# Side-chain swaps in a nanobody against a Streptosporangiales N-acetyltransferase

Target N-acetyltransferase, possibly a single domain: MELSVVDVPERSRYEVSADGTVIGFSAYHLIAEGVLALPHVEVESSFEGKGVASELMRRSLDQVRERGLKVVPICPFAQAFLERNPDYADLVHAG

Starting nanobody: ELQLVESGGGLVQAGGSLTVSCAASGDTSNIFGMGWSRQAPGKERELVAEIYKNGYILYADTVKGRFTISRDNAKNTLYLQMNSLKPEDTAMYYCAALVMTPDPVFEYHWGQGTQVTVSG

The predicted pose of the binder on its target:
């Protein structure tokens, strides 16, 4: 199963696809210049427990870093991911 | 079908306090968060505060320590307590609901606004 993660600005979310089919997303909202809130992560139930949400978060945060943005992790999954993955801690908005 | 009605705006002296409220009615089942944004004349609308379904609260840096957002879920009513008001806080204050559509996509649904004017 080959995953891809792309930004879809018209829907304000990063989408994860498996073999060309969208199977999940991480929503975002711009809340200040250069700062995105992350309110919700969702993966189709048939793909749960396969590391899809973690890969979605990792690749979306890599793109956030490339664009010079910061994040505020609202949803519990995003909060836990950032606590477990200190390599991304620099992206958390110091508020 | 979702309707947001703000109230409680008015004229207040600098250093004073004011509470604005927002009543939500209609289809409230898909609200993920509610918040306040404001727009002063000639400026862009800016986020003031937001409270999410999971209880997380976010404030703009410009209002931290002075404003408090809260929600009464039984009444579907959002509140913003504004203390230590400054003339810079003068703006139209809009209630907003972050709603998940059937697609799904998150989008804001806006109220009509309530004017807050801080003099002095």
């Amino acid at each position: 199963m080959e995953l891809s993660v792309v930004d879809v600005p018209e829907r304000s979310r990063y989408e994860v696809s498996a073999d060309g089919t969208v199977i999940g997303f991480s929503a975002y909202h711009l809340i200040a210049e250069g700062v995105l809130a992350l309110p919700h992560v969702e993966v189709e139930s048939s793909f749960e427990g396969k590391g899809v949400a973690s890969e979605l978060m990792r690749r979306s945060l890599d793109q956030v870093r490339e664009r010079g943005l910061k994040v505020v992790p609202i949803c519990p999954f995003a909060q836990a991911f950032l606590e477990r993955n200190p390599d991304y801690a620099d992206l958390v908005h110091a508020g | 079908e979702l309707q947001l009605v703000e109230s409680g705006g008015g004229l207040v002296q600098a250093g004073g306090s004011l509470t604005v409220s927002c009543a939500a009615s209609g289809d409230t089942s898909n609200i993920f968060g509610m918040g306040w944004s404001r727009q002063a004349p000639g400026k862009e609308r800016e986020l003031v505060a937001e409270i999410y379904k999971n209880g997380y609260i976010l404030y703009a840096d410009t209002v931290k320590g002075r404003f408090t957002i809260s929600r009464d879920n039984a009444k579907n009513t959002l509140y913003l307590q504004m203390n230590s008001l400054k003339p810079e806080d003068t703006a139209m204050y809009y209630c907003a609901a972050l709603v998940m559509t059937p697609d799904p996509v998150f989008e804001y649904h806006w109220g009509q606004g309530t004017q807050v004017t801080v003099s002095g």

The site has a hydrophobic patch, target Ile31, Val72 and Ile74, covered mainly by the binder's CDR2 loop. CDR3 meets a more polar surface comprising target Arg11, Arg13, Phe25, Ala27, His29 and His40. Numbering is sequential along each chain, and every swapped residue belongs to the binder.

All structures and binding effects here are computed, not measured. Each variant is compared with the baseline, the best design up to that point.

## Serine, tyrosine, arginine and threonine in place of Tyr56, Leu58, Met100 and Phe106

Tyr56 touches target Val72 and Ile74, Leu58 meets target Ile31, and Phe106 covers target Ala27 and His40. Met100 has no stable partner. The swaps greatly loosen the predicted grip. No reliable pose emerges; losing aromatic packing may contribute.

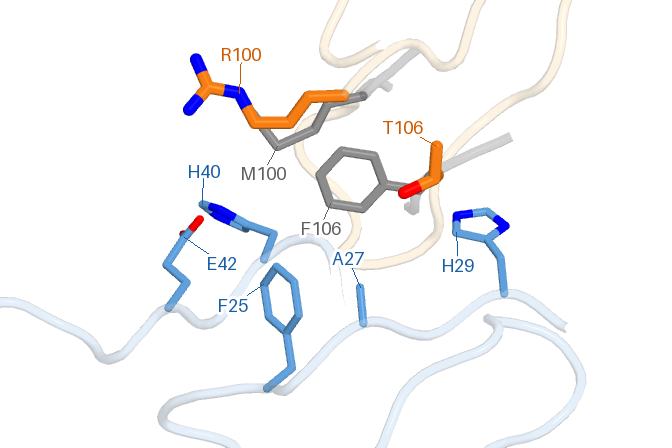
Thr106 and Arg100 (orange; old side chains gray) overlaid on the earlier pose near target Phe25, Ala27 and His40 (blue). Throughout, dashed lines are the polar contacts of just the one model drawn; the text follows the consensus of the predictions, so the two can differ.

## Tryptophan, leucine, glutamate and glycine in place of Tyr52, Pro104, Val105 and Phe106

The original residues contact, respectively, target Ile74; Arg13 and Phe25; Arg11; and Ala27 and His40. Modelled binding drops sharply. The binder cannot be placed with confidence, and no single swap can be blamed.

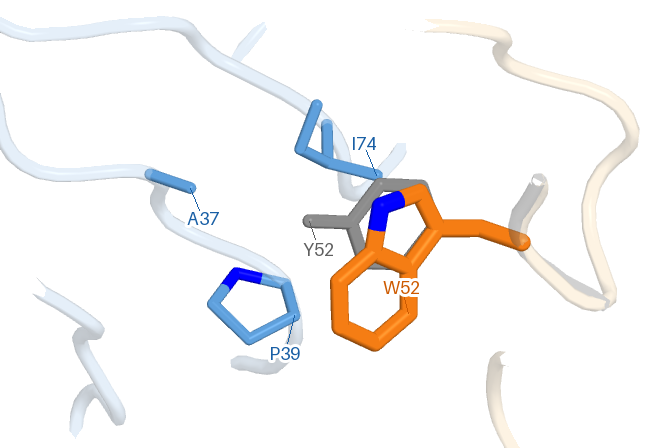
Tryptophan in place of Tyr52, overlaid on the earlier pose near target Pro39 and Ile74.

## Lysine in place of Pro104

Pro104 rests against target Phe25 and makes a backbone hydrogen bond to target Arg13. Per the model, lysine probably enhances recognition, and it enters the baseline. It keeps both interactions and adds a salt bridge to target Glu42, the likely source of the gain.

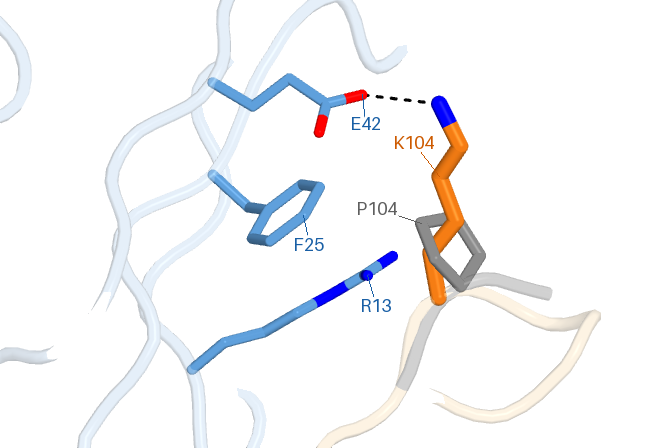
Lysine in place of Pro104, with target Arg13, Phe25 and Glu42.

## Valine in place of Phe32

Phe32, in CDR1, leans on target His40. With valine, the predicted grip is far looser, and no dependable pose remains. A short, branched side chain may support this loop poorly.

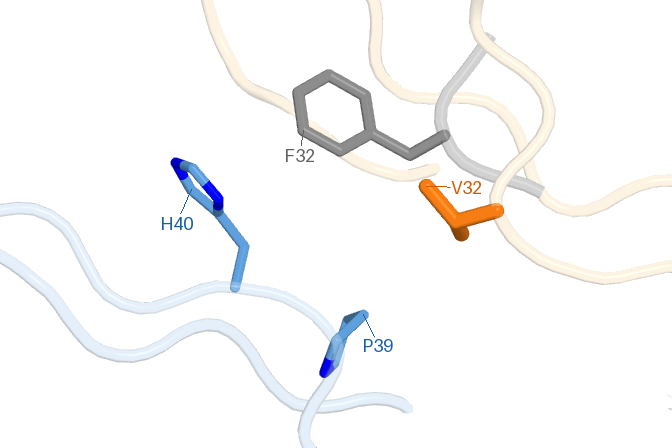
Valine in place of Phe32, with target Pro39 and His40.

## Glutamine in place of Tyr108

Tyr108, in CDR3, packs against target His29 and hydrogen-bonds to it. Computed binding rises, and glutamine is kept. Gln108 only grazes the histidine, while binder Glu50 gains a hydrogen bond to it. Removing the ring may allow a better polar pairing.

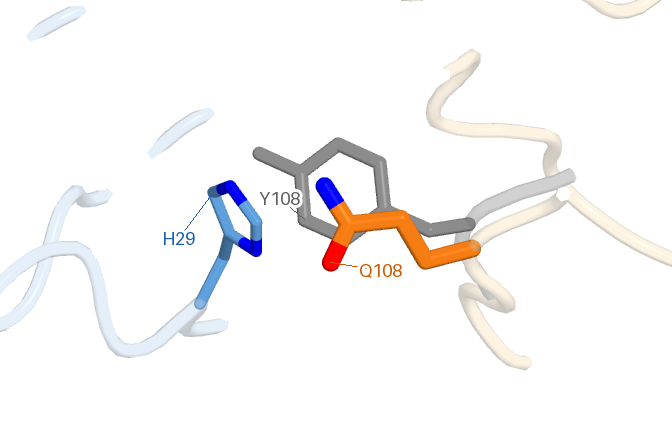
Glutamine in place of Tyr108, with target His29.

## Glycine and leucine in place of Asn30 and Phe106

Asn30, in CDR1, has no lasting contact; Phe106 touches target Ala27, Pro39 and His40. The pair is predicted to enhance recognition and joins the baseline. Gly30 stays unengaged, binder Leu106 and Phe32 meet target Pro39, and binder Met100 reaches target His40. The smaller leucine may let its neighbours settle closer, although glycine could also contribute.

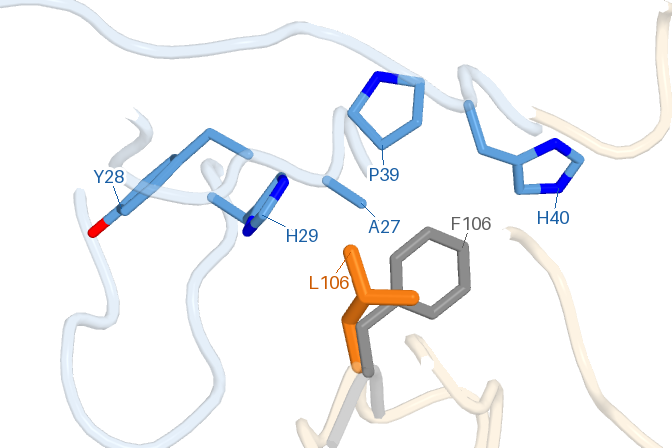
Leucine in place of Phe106, with target Ala27, Pro39 and His40.

## Leucine and phenylalanine in place of Lys104 and Leu106

Lys104 engages target Arg13, Phe25 and Glu42, while Leu106 touches target Pro39. The modelled grip loosens greatly. Leu104 keeps lysine's other contacts but loses the salt bridge. Phe106 returns to target Ala27 and His40, and binder Met100 loses that histidine. Both lost charge pairing and rearranged packing may matter.

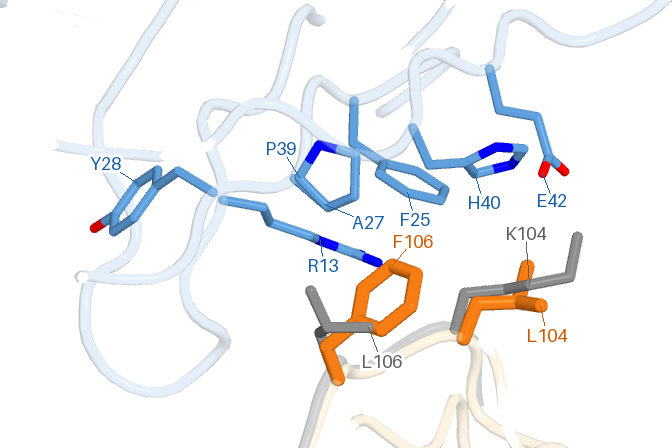
New Leu104 and Phe106, with target Phe25, Ala27, His40 and Glu42.

## Aspartate in place of Phe32

Phe32 now lies against target Pro39 and His40. Predicted binding holds about steady, and the baseline stands. Asp32 makes no persistent contact, and binder Asp61 leaves target Gly95. The ring appears dispensable in this baseline; the contacts do not explain the contrast with valine in the earlier one.

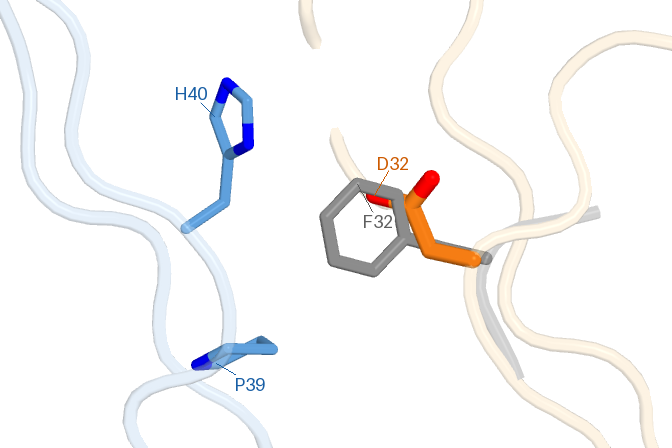
Aspartate in place of Phe32, with target Pro39 and His40.

## Alanine in place of Gly33

Gly33, in CDR1, has no regular target partner. Per the model, alanine probably leaves recognition intact, and it is not adopted. The added methyl group also finds no partner, consistent with a neutral swap.

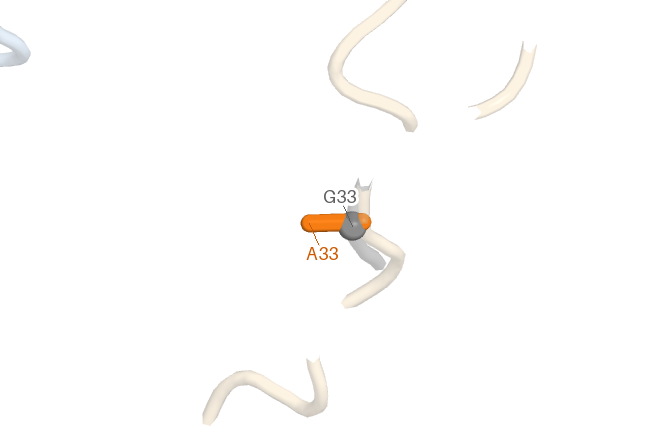
Alanine in place of Gly33, with no target residue close enough to draw.

## Tryptophan in place of Tyr52

Tyr52, in CDR2, hydrogen-bonds to target His29 and lies against target Pro39 and Ile74. The swap loosens the predicted grip. Trp52 touches the same residues without the hydrogen bond, while binder Phe32 and Asp61 lose target Pro39 and Gly95, respectively. The missing hydroxyl and extra bulk are plausible causes.

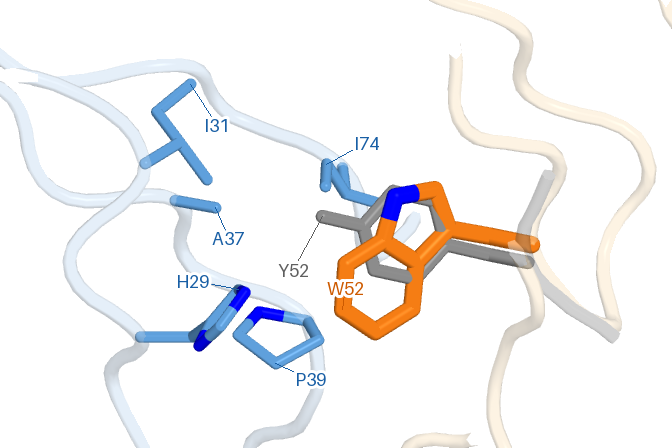
Tryptophan in place of Tyr52, with target His29, Pro39 and Ile74.

## Serine and glutamate in place of Tyr52 and Asp103

Tyr52 spans target His29, Pro39 and Ile74, whereas Asp103, in CDR3, just brushes target Arg13. Computed binding falls steeply, leaving no trustworthy pose. Serine is probably too small to replace the ring, though its effect is not isolated.

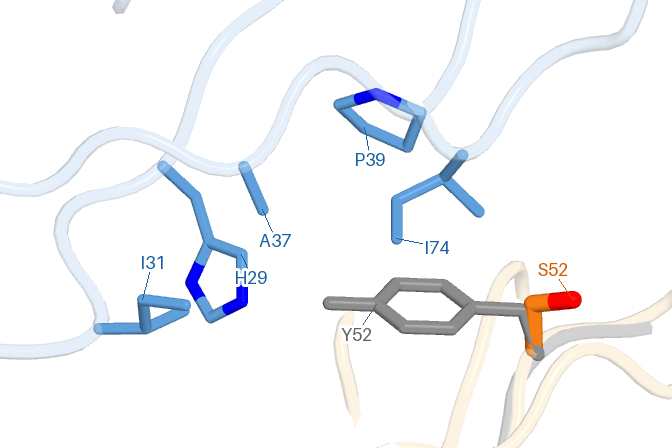
Serine in place of Tyr52, overlaid on the earlier pose near target His29, Pro39 and Ile74.

## Isoleucine in place of Leu58

Leu58, in CDR2, now only skims target Ile31 and Val72. Predicted recognition is essentially unchanged, so leucine stays. Ile58 sits more firmly on target Ile31, suggesting that either isomer suits this hydrophobic edge.

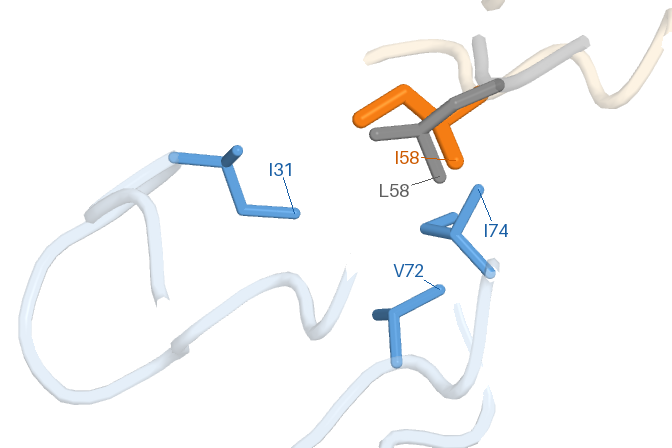
Isoleucine in place of Leu58, with target Ile31, Val72 and Ile74.

## Glutamate, arginine, valine and alanine in place of Phe32, Tyr52, Met100 and Val105

Phe32 and Tyr52 together cover target His29, Pro39, His40 and Ile74. Met100 also meets target His40, and Val105 touches target Arg11. The modelled grip weakens, and the pose changes. Arg52 forms a salt bridge with target Glu83, Val100 meets target Arg84, and Glu32 and Ala105 are unengaged. The new contacts apparently fail to repay the lost packing.

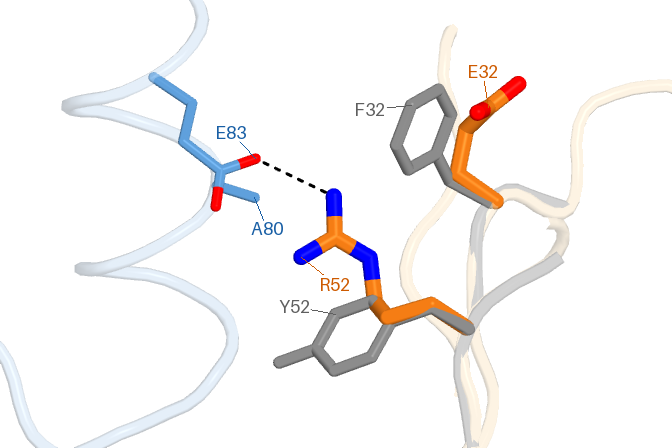
New Arg52 and Glu32, with target Ala80 and Glu83 and the old binder overlaid on the new pose.

## Methionine, serine, tryptophan and serine in place of Phe32, Glu50, Asn54 and Met100

Glu50 hydrogen-bonds to target His29, and Asn54 to the backbone of target Ile74. Phe32 and Met100 share target His40, with Phe32 also on target Pro39. Binding drops heavily, per the model. Met32 retains target His40 and Trp54 reaches target Pro76, but neither serine holds a contact. The lost CDR2 hydrogen bonds are a likely contributor.

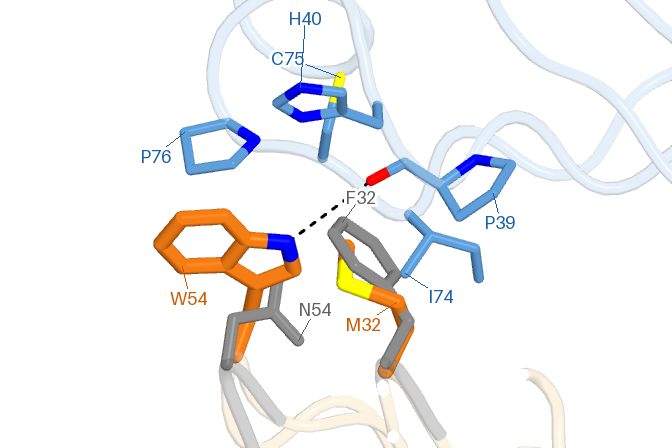
New Trp54 and Met32, with target His40, Ile74 and Pro76.

## Leucine in place of Tyr56

Tyr56, in CDR2, covers target Val72 and Ile74. Leucine is predicted to impair recognition severely. It retains only target Ile74, and its shape may fit the patch poorly.

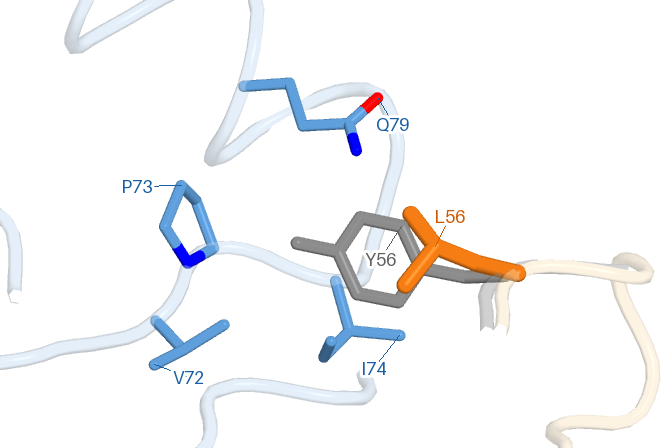
Leucine in place of Tyr56, with target Val72 and Ile74.

## Glutamate in place of Tyr52 and Val105, methionine in place of Lys104 and Leu106

Tyr52 contacts target His29, Pro39 and Ile74; the CDR3 residues contact target Arg11, Arg13, Phe25, Pro39 and Glu42. The computed grip is much looser, with no credible pose. Placing charge against hydrophobic residues and removing lysine's salt bridge could both be costly.

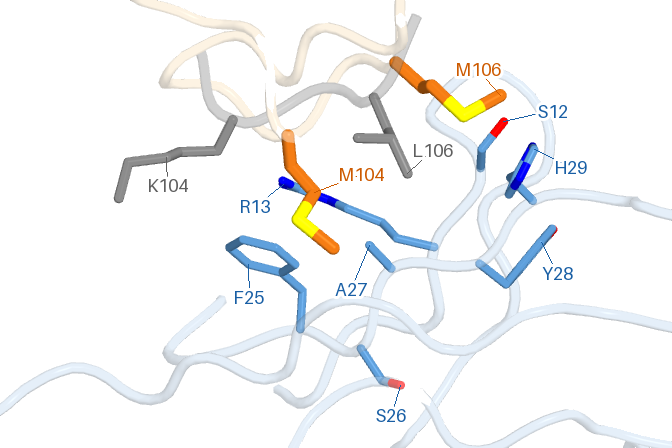
New Met104 and Met106, overlaid on the earlier pose near target Arg13, Phe25 and Ala27.

## Glutamate, valine, isoleucine and threonine in place of Phe32, Tyr56, Leu58 and Val105

Phe32 meets target Pro39 and His40, Tyr56 covers target Val72 and Ile74, Leu58 grazes target Ile31 and Val72, and Val105 touches target Arg11. Predicted binding rises, and all four swaps are kept.

Thr105 preserves valine's packing and adds a hydrogen bond to target Arg11, a plausible benefit that no variant isolates. Ile58 rests on target Ile31, Glu32 barely reaches the ring's former partners, and binder Met100 gains target Phe25. Val56 keeps only target Ile74, as leucine does, so losing target Val72 cannot alone explain leucine's result.

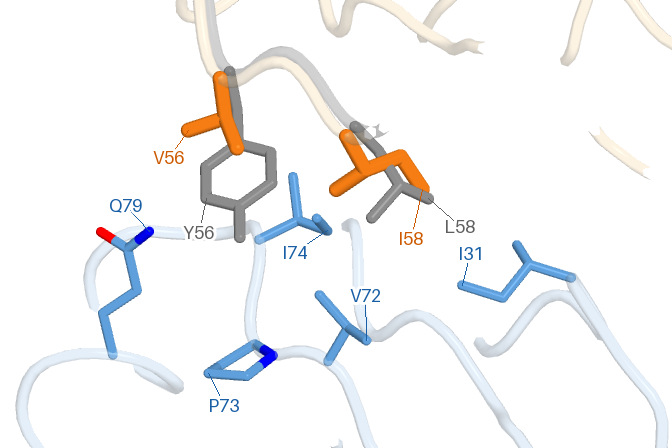
New Val56 and Ile58, with target Ile31, Val72 and Ile74.

## The resulting design and what the predictions favor

This last variant is the best overall, with a confidently modelled interface and far better predicted binding than the start.

Final nanobody: ELQLVESGGGLVQAGGSLTVSCAASGDTSGIEGMGWSRQAPGKERELVAEIYKNGVIIYADTVKGRFTISRDNAKNTLYLQMNSLKPEDTAMYYCAALVMTPDKTLEQHWGQGTQVTVSG

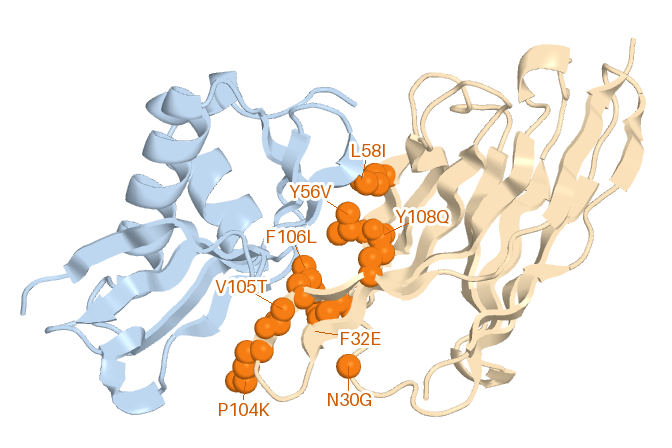
The final complex, with the target pale blue, the binder pale orange and changed side chains as orange spheres.

In CDR3, the predictions favor lysine at 104 to pair with target Glu42, and glutamine over tyrosine at 108. Threonine at 105, beside target Arg11, and leucine at 106, finally against target Ala27, are favored within combinations. Binder Leu98 covers target His29, and binder Met100 spans target Phe25 and His40.

In CDR2, they favor tyrosine at 52 over target Pro39 and Ile74, flanked by hydrogen-bonding Glu50 and Asn54. Aliphatic side chains at 58 and framework position 47 suit target Ile31. Positions 32 and 56 need care: an acidic residue at 32 is tolerated in later baselines, and valine at 56 is supported only alongside other swaps.

The predictions argue against replacing binder Tyr52, introducing Val32 or Leu56 alone, and combinations that remove the Lys104 salt bridge or the CDR2 hydrogen bonds.